Scientist: The target is a bacterial protein of the ribonuclease HI family. Its sequence is MTQALKIFCDGGARGNPGPAAIGFVIYNQQGELIHRQGIAIGKATNNVAEYQGVIHSLKWLKQNYLNKYKPTMINFNLDSKLVVNQLSGLFKIKKPHLQKLVLLIKQLERELVVPVTYCYIPREKNYLADQLLNQALDQLMS

The starting binder is a nanobody, numbered sequentially along its chain: QVQLVETGGGLVQPGGSLRLSCTASGFTISTTDMTWYRQAPGKQRELVAVILVDGFRFNYTDSVRGRFTISRDNTKNMVYLQMNSLKPEDTAVYYCNVYPLDSWGQGTQVTVSS

The two are predicted to dock like this:
């Protein structure tokens, strides 16, 4: 078993819905950088983009990290209390399209066979994920 | 024994300059994103500046943009904050840290007063 991972991720759109992107950055427990990436995801709402940030982070780990290492846990840091509470199982989700995204996330969690937790952080502490998504959106305009 | 020690604070008049230093020991900063934060009396600790692993991607909070410059020297395991055109609103204890971590050293006091 290797160390716990800290993931900061965010998603956003320019327009609601509009051109959207996600950003995520992964550190080990000592703060060493493992990976960071911004990805344009097409047209989406802000809420959809936030869930897509988690989805892309989990898929990246499954494909690129977990074939070599087995972390003790994965801790997501998100700046949406609603998304944190929904992914932690504290709030029910009424909108069908968001329910589908949460179900996908829970399926990915089961496939990783590593504990996953979700923690709220203030927006100012998630600025790197926000910067990554905005850089991805800016590159679309070039 | 991971440690970050901040130095270079002091009392300075408005419009003056200070250069803060952060010395890291027990780890190398070469693989980390480094930050400066500050905490004024009665306020929450706030991010001031970030410098990424590659040393060329950095950002500043709006209130200090154009006046403060973050830099790093990986060979000396040090991070710096050059603070110019200081204002009374910059009075705070300044802390350096590795971006994702929440453990804090003693910081260095900066006081801008006539």
């Amino acid at each position: 078993m290797t160390q716990a991972l800290k993931i900061f991720c965010d998603g956003g759109a320019r327009g609601n819905p509009g051109p959207a992107a996600i950003g995520f950055v992964i550190y080990n427990q000592q703060g060493e950088l493992i990976h960071r990436q911004g990805i344009a995801i097409g047209k989406a709402t802000n809420n959809v983009a936030e869930y897509q940030g988690v989805i892309h982070s989990l898929k990246w780990l499954k494909q690129n990290y977990l074939n070599k290492y087995k972390p003790t846990m994965i801790n997501f840091n998100l700046d949406s209390k609603l998304v944190v509470n929904q992914l932690s199982g504290l709030f029910k989700i009424k909108k069908p399209h968001l329910q589908k995204l949460v179900l996908l996330i829970k399926q990915l969690e089961r496939e990783l066979v590593v504990p996953v937790t979700y923690c709220y952080i203030p927006r100012e502490k998630n600025y790197l994920a926000d910067q990554l998504l905005n850089q991805a959106l800016d590159q679309l305009m070039s | 024994q991971v440690q970050l020690v901040e130095t270079g604070g002091g009392l300075v008049q408005p419009g003056g300059s200070l250069r803060l230093s952060c010395t890291a020991s027990g780890f190398t900063i070469s693989t980390t994103d480094m930050t400066w934060y500050r905490q004024a009396p009665g306020k929450q600790r706030e991010l001031v500046a970030v410098i990424l692993v590659d040393g060329f991607r950095f950002n500043y909070t709006d209130s200090v943009r154009g006046r403060f410059t973050i830099s790093r020297d990986n060979t000396k395991n040090m991070v710096y904050l050059q603070m110019n055109s200081l204002k009374p609103e910059d009075t705070a204890v300044y802390y350096c840290n590795v971006y994702p971590l929440d453990s804090w050293g003693q910081g260095t006091q900066v006081t801008v007063s006539s």

Where does it sit?

Colleague: Against the target's strand residues Phe8, Tyr27 and Arg36, the loop from Gln29 to Leu33, and a helical stretch around Tyr127 and Leu128. All structures and outcomes here are computed predictions, not measurements.

Scientist: Does p.Pro100Ser in CDR3 improve predicted binding?

Colleague: Yes, and it becomes the working design. Proline rests against the target's Phe8, Tyr27 and Gly31. Serine keeps both aromatic contacts and adds a hydrogen bond from its backbone to target Lys6, perhaps because it has the backbone NH that proline lacks.

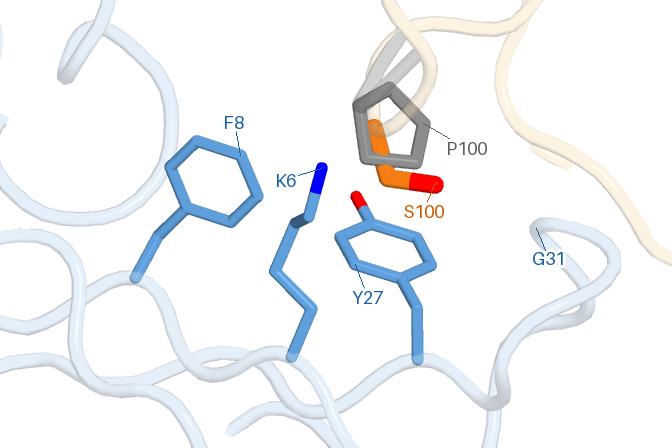
The p.Pro100Ser edit near Lys6, Phe8, Tyr27 and Gly31, with the old side chain gray, the new one orange and target residues blue. These views use one predicted model apiece and draw its polar contacts as dashes; the discussion ignores those that don't recur across predictions.

Scientist: Would switching to p.Tyr99Gln, next door, improve our hit?

Colleague: No, it is a large predicted setback. Tyrosine lies against the target's Phe8, Tyr27 and Leu128 and hydrogen-bonds to the backbone of Lys125, Tyr127 and Leu128. Glutamine leaves no reliable placement for the binder, suggesting that tyrosine is an anchor.

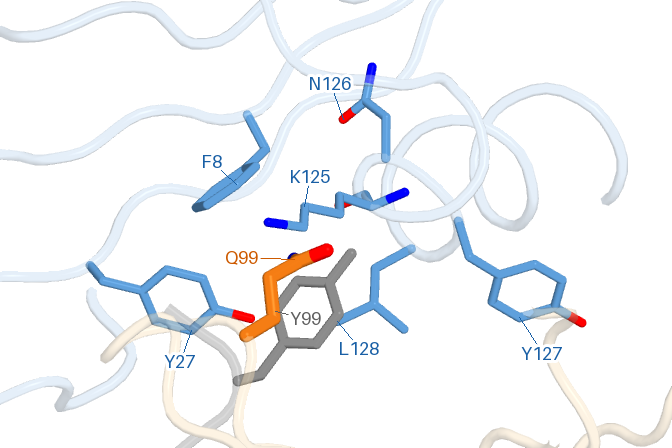
The p.Tyr99Gln edit near target Phe8, Tyr27 and Lys125 through Leu128.

Scientist: Briefly, how does p.Phe58Leu in CDR2 change binding?

Colleague: It boosts predicted binding greatly and joins the working design. Phenylalanine has no lasting target contact, whereas leucine settles against target Tyr127. Binder Val50 also reaches target Leu128, and binder Arg57 no longer sits near the like-charged target Arg36. The smaller side chain may let CDR2 seat better.

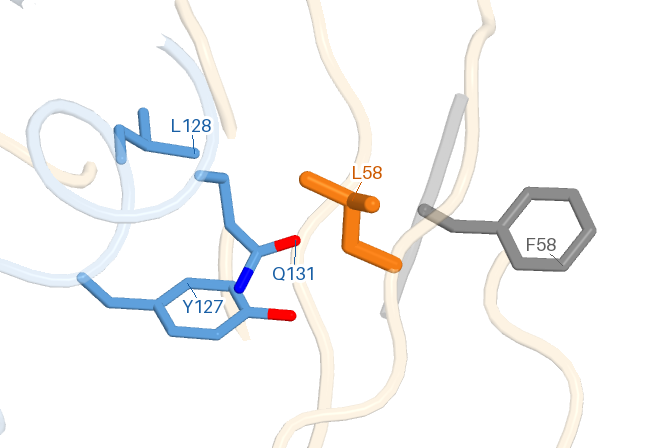
The p.Phe58Leu edit near target Tyr127, Leu128 and Gln131.

Scientist: How does p.Leu52Glu, also in CDR2, alter the interaction?

Colleague: The modelled interaction is greatly diminished. Leucine touches the target's Arg36 and Leu128. Glutamate forms a salt bridge with Arg36 but gives up Leu128, and the charge pair apparently cannot replace that hydrophobic contact.

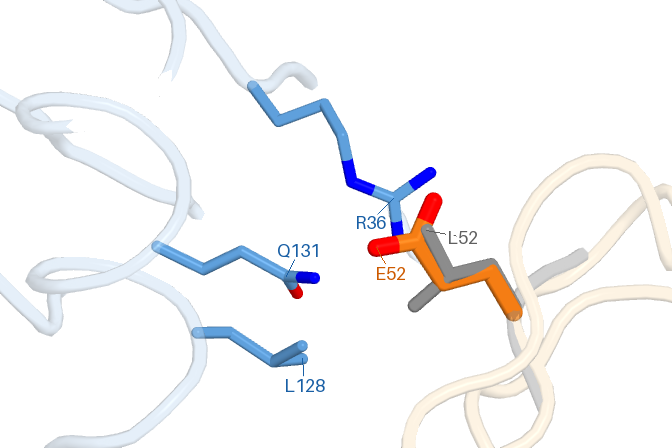
The p.Leu52Glu edit near target Arg36, Leu128 and Gln131.

Scientist: Does the CDR2 variant p.Asn59Trp hold on as well as the working design?

Colleague: No, it is predicted to hold far less well. Packing against target Tyr127 replaces the hydrogen bond that Asn59's backbone makes to it. Binder Val50 loses target Leu128, and binder Tyr99 loses its bonds to the backbone of target Tyr127 and Leu128. The bulky ring probably displaces its neighbours.

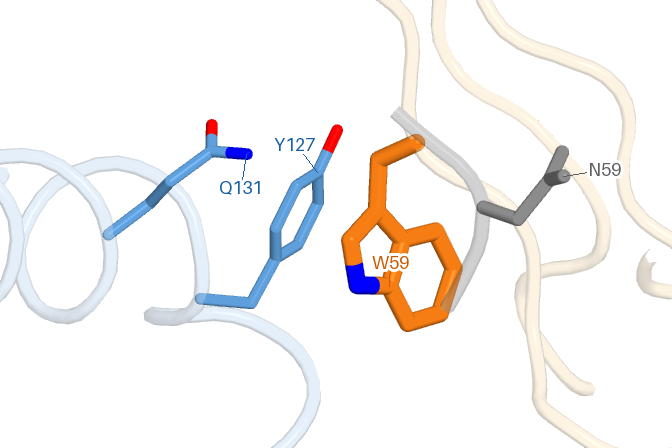
The p.Asn59Trp edit near target Tyr127 and Gln131.

Scientist: Tell me plainly whether p.Leu52Val helps or harms.

Colleague: It harms predicted binding. Valine touches the same target residues, Arg36 and Leu128, so the contacts don't explain it. Being shorter, it may fill the space less well.

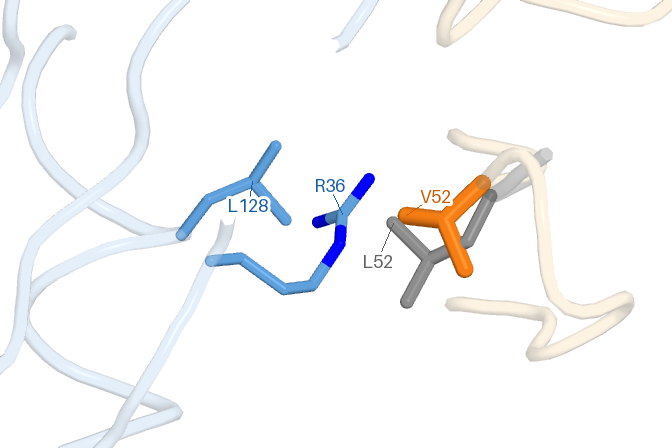
The p.Leu52Val edit near target Arg36 and Leu128.

Scientist: Does p.Tyr99Ile improve binding?

Colleague: No, predicted binding is far worse, and the binder again has no dependable position. Isoleucine is hydrophobic, but offers neither a ring for the target's Phe8 and Tyr27 nor a hydroxyl for its backbone.

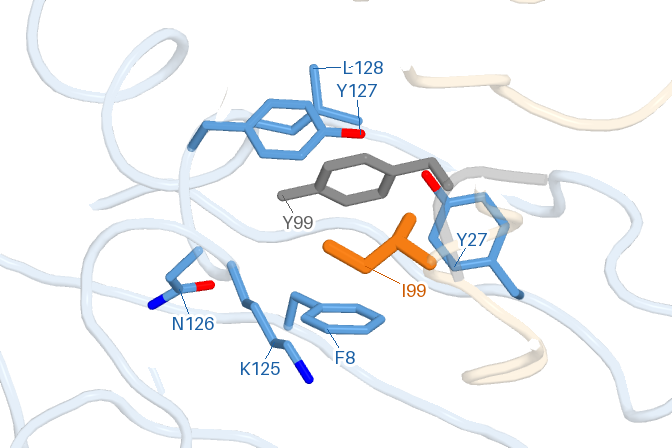
The p.Tyr99Ile edit near target Phe8, Tyr27 and Lys125 through Leu128.

Scientist: Would p.Tyr99Phe be a step up from the working design?

Colleague: No, a predicted setback. The ring still meets the target's Phe8, Tyr27 and Leu128, but the hydrogen bonds to the target backbone vanish with the hydroxyl. As the loss is milder than with glutamine or isoleucine, ring and hydroxyl both seem to contribute.

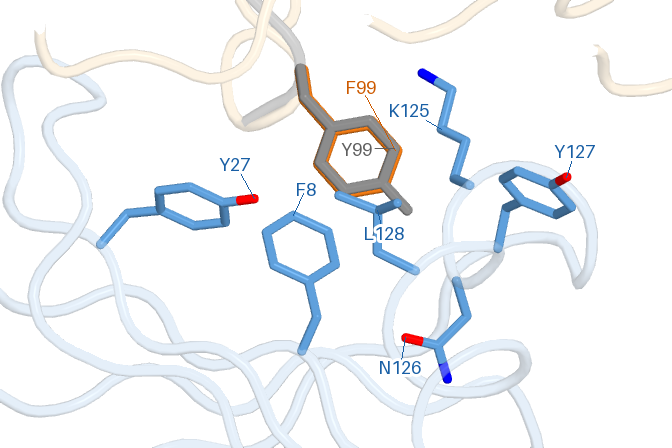
The p.Tyr99Phe edit near target Phe8, Tyr27 and Lys125 through Leu128.

Scientist: What does p.Leu52Tyr do?

Colleague: It severely erodes predicted binding. Tyrosine keeps the contacts with target Arg36 and Leu128, but binder Tyr99 loses its bonds to the backbone of target Tyr127 and Leu128. Extra bulk here may disturb that anchor.

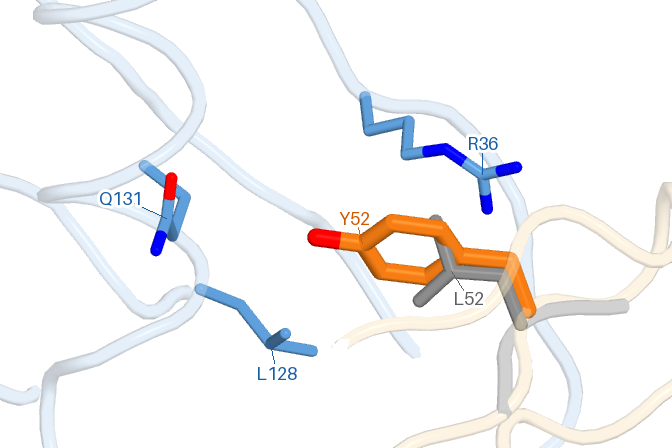
The p.Leu52Tyr edit near target Arg36, Leu128 and Gln131.

Scientist: State how p.Thr32Arg in CDR1 alters the interaction.

Colleague: The modelled interaction is enhanced, and the working design takes this edit. Like threonine, arginine lies along the target's Gly31 and Glu32, but it also hydrogen-bonds to the backbone of Gln30, plausibly through its longer reach. Binder Leu101 gains contact with target Gly31, and the backbone of framework Leu47 bonds to target Glu124.

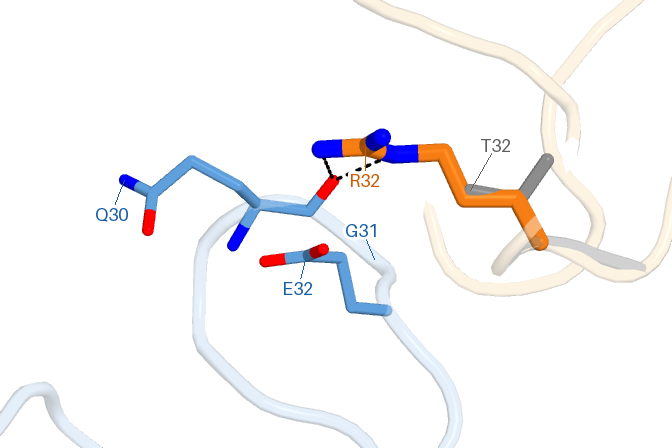
The p.Thr32Arg edit near target Gln30, Gly31 and Glu32.

Scientist: Does the p.Asn59Phe variant keep as good a grip?

Colleague: No, its predicted grip is weaker. The ring touches the target's Tyr127, Leu128 and Gln131, but the backbone bond to Tyr127 goes, and binder Val50 and Leu58 lose Tyr127 too. As with tryptophan, an aromatic here seems to gain contacts at its neighbours' expense.

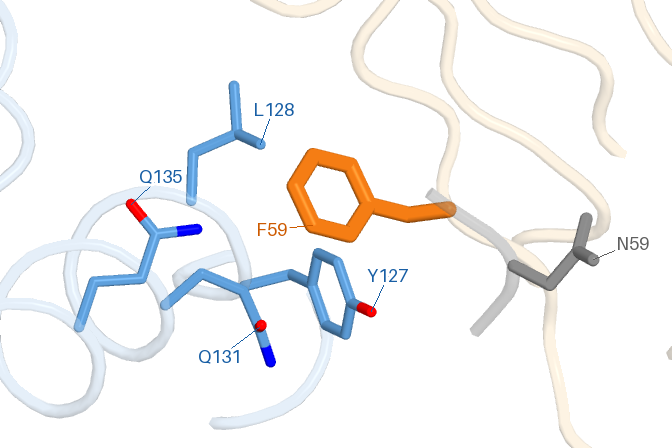
The p.Asn59Phe edit near target Tyr127, Leu128, Gln131 and Gln135.

Scientist: Does p.Ser100Thr help or harm?

Colleague: It harms predicted binding badly. Threonine keeps serine's contacts with the target's Lys6, Phe8 and Tyr27. However, binder Leu101 leaves target Gln30 and Gly31, and binder Leu47 loses its bond to target Glu124. The added methyl may shift CDR3, though the size of the loss is hard to explain.

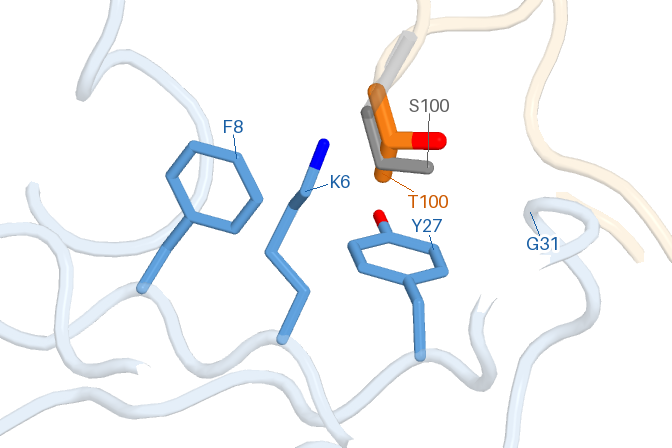
The p.Ser100Thr edit near target Lys6, Phe8, Tyr27 and Gly31.

Scientist: Does p.Leu58Ile improve binding?

Colleague: No, it makes predicted binding worse. Isoleucine fails to keep leucine's contact with target Tyr127, and binder Leu47 and Tyr60 lose interactions with target Glu124. The two are isomers, so shape probably matters.

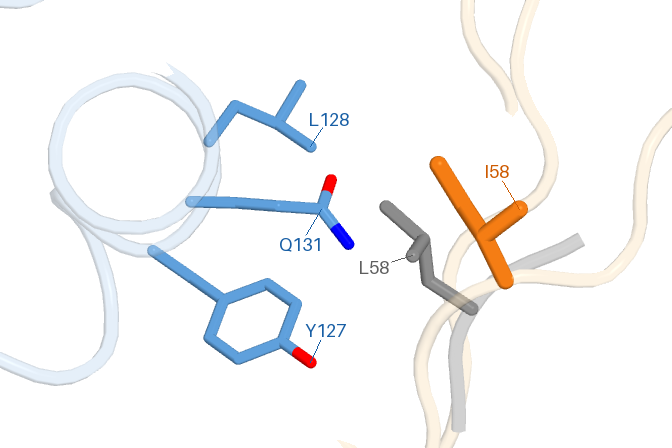
The p.Leu58Ile edit near target Tyr127, Leu128 and Gln131.

Scientist: Would swapping in p.Arg32Asn improve our hit?

Colleague: No, it is a major predicted setback. Asparagine bonds to the backbone of target Glu32, but loses arginine's bond to Gln30 and its packing along the loop. Binder Val98 and Leu101 also lose contacts with that loop, so a short polar side chain seems a poor substitute.

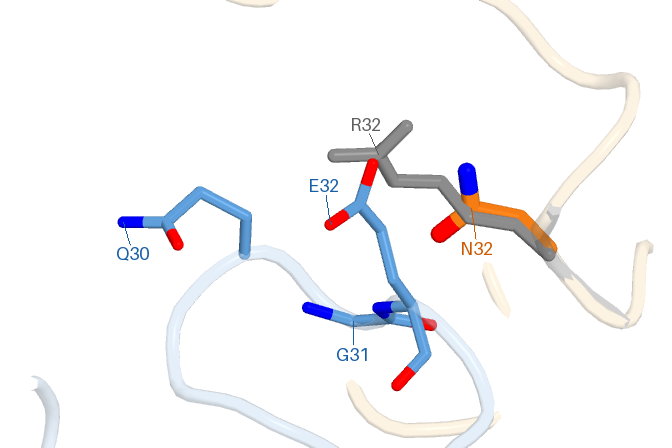
The p.Arg32Asn edit near target Gln30, Gly31 and Glu32.

Scientist: How does p.Phe56Ile in CDR2 change binding?

Colleague: It leaves predicted binding about as is, and the working design keeps phenylalanine. That ring only grazes target Gln135, and isoleucine makes no persistent contact, so little seems to be at stake.

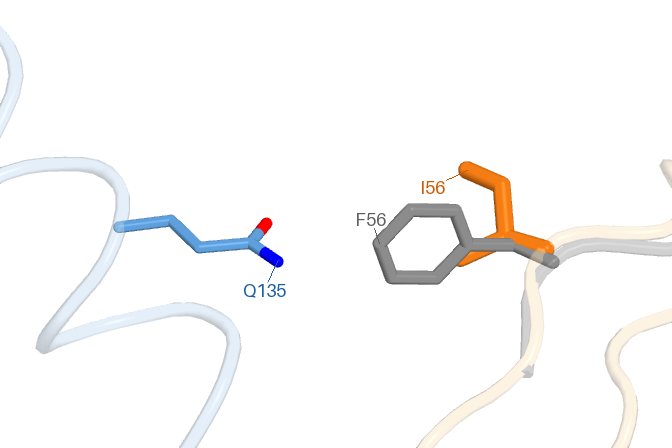
The p.Phe56Ile edit near target Gln135.

Scientist: What does p.Ser100Ile do to the interaction?

Colleague: The modelled interaction is diminished. Isoleucine touches the target's Lys6, Phe8, Tyr27 and Gly31, but the backbone bond to Lys6 goes, and binder Leu47, Val50 and Leu101 each lose a contact. Branching near the backbone may fit poorly here, though that doesn't explain why threonine fares worse.

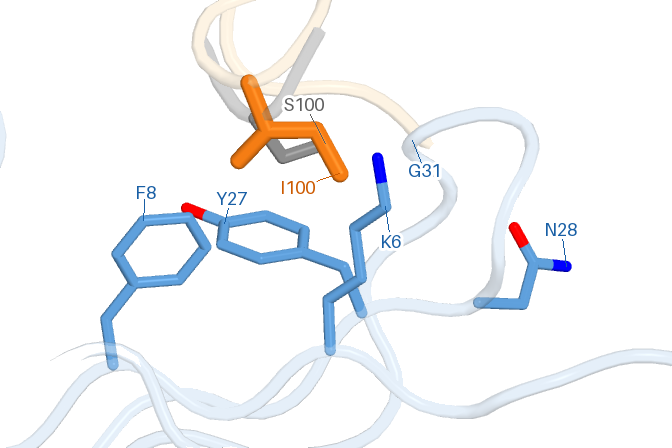
The p.Ser100Ile edit near target Lys6, Phe8, Tyr27, Asn28 and Gly31.

Scientist: Does the p.Leu58Asp variant hold on as well?

Colleague: No, it is expected to hold less well. A backbone hydrogen bond to target Tyr127 replaces leucine's packing, and binder Asp54 gains a salt bridge with target Arg36. But binder Asn59 loses its bond to Tyr127, and binder Leu47 and Tyr60 lose interactions with target Glu124. The polar gains apparently fall short.

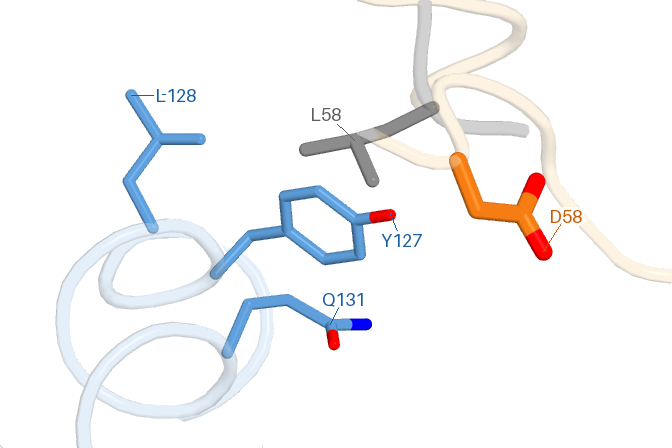
The p.Leu58Asp edit near target Tyr127, Leu128 and Gln131.

Scientist: Which design comes out best overall?

Colleague: The one with p.Thr32Arg/p.Phe58Leu/p.Pro100Ser, which has a confidently modelled interface and is predicted to bind far better than the start. Its sequence is QVQLVETGGGLVQPGGSLRLSCTASGFTISTRDMTWYRQAPGKQRELVAVILVDGFRLNYTDSVRGRFTISRDNTKNMVYLQMNSLKPEDTAVYYCNVYSLDSWGQGTQVTVSS

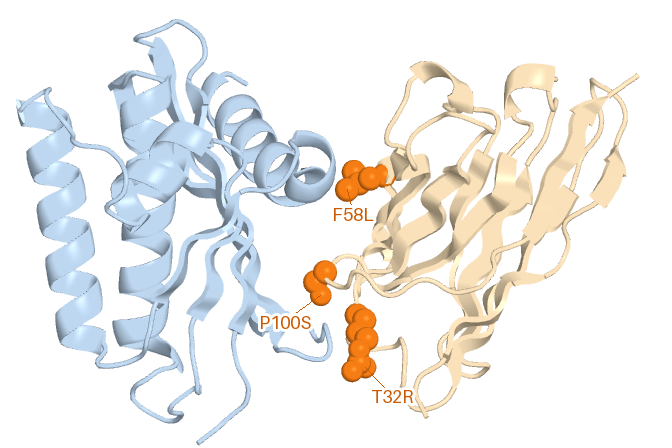
The whole final complex, with the target pale blue, the binder pale orange and side chains that differ from the start as orange spheres.

Scientist: So what does this target want from a binder?

Colleague: The predictions favor tyrosine at binder position 99, with a ring to pack on the target's Tyr27 and Leu128 and a hydroxyl to bond to the helical backbone. Beside it, they favor a small serine at 100, whose backbone bonds to target Lys6.

In CDR2 they favor leucine at 52, against target Arg36 and Leu128, and leucine at 58 with asparagine at 59, both engaging target Tyr127. In CDR1 they favor arginine at 32, reaching along the target loop to Gln30. Binder Asp33 pairs with target Arg36 but is never varied, and position 56 accepts either phenylalanine or isoleucine.

They argue against replacing Tyr99, and against aromatics at 52, 58 or 59, acidic residues at 52 or 58, branching next to the backbone at 52, 58 or 100, and asparagine at 32. A new contact tends not to pay when it costs the ones around it.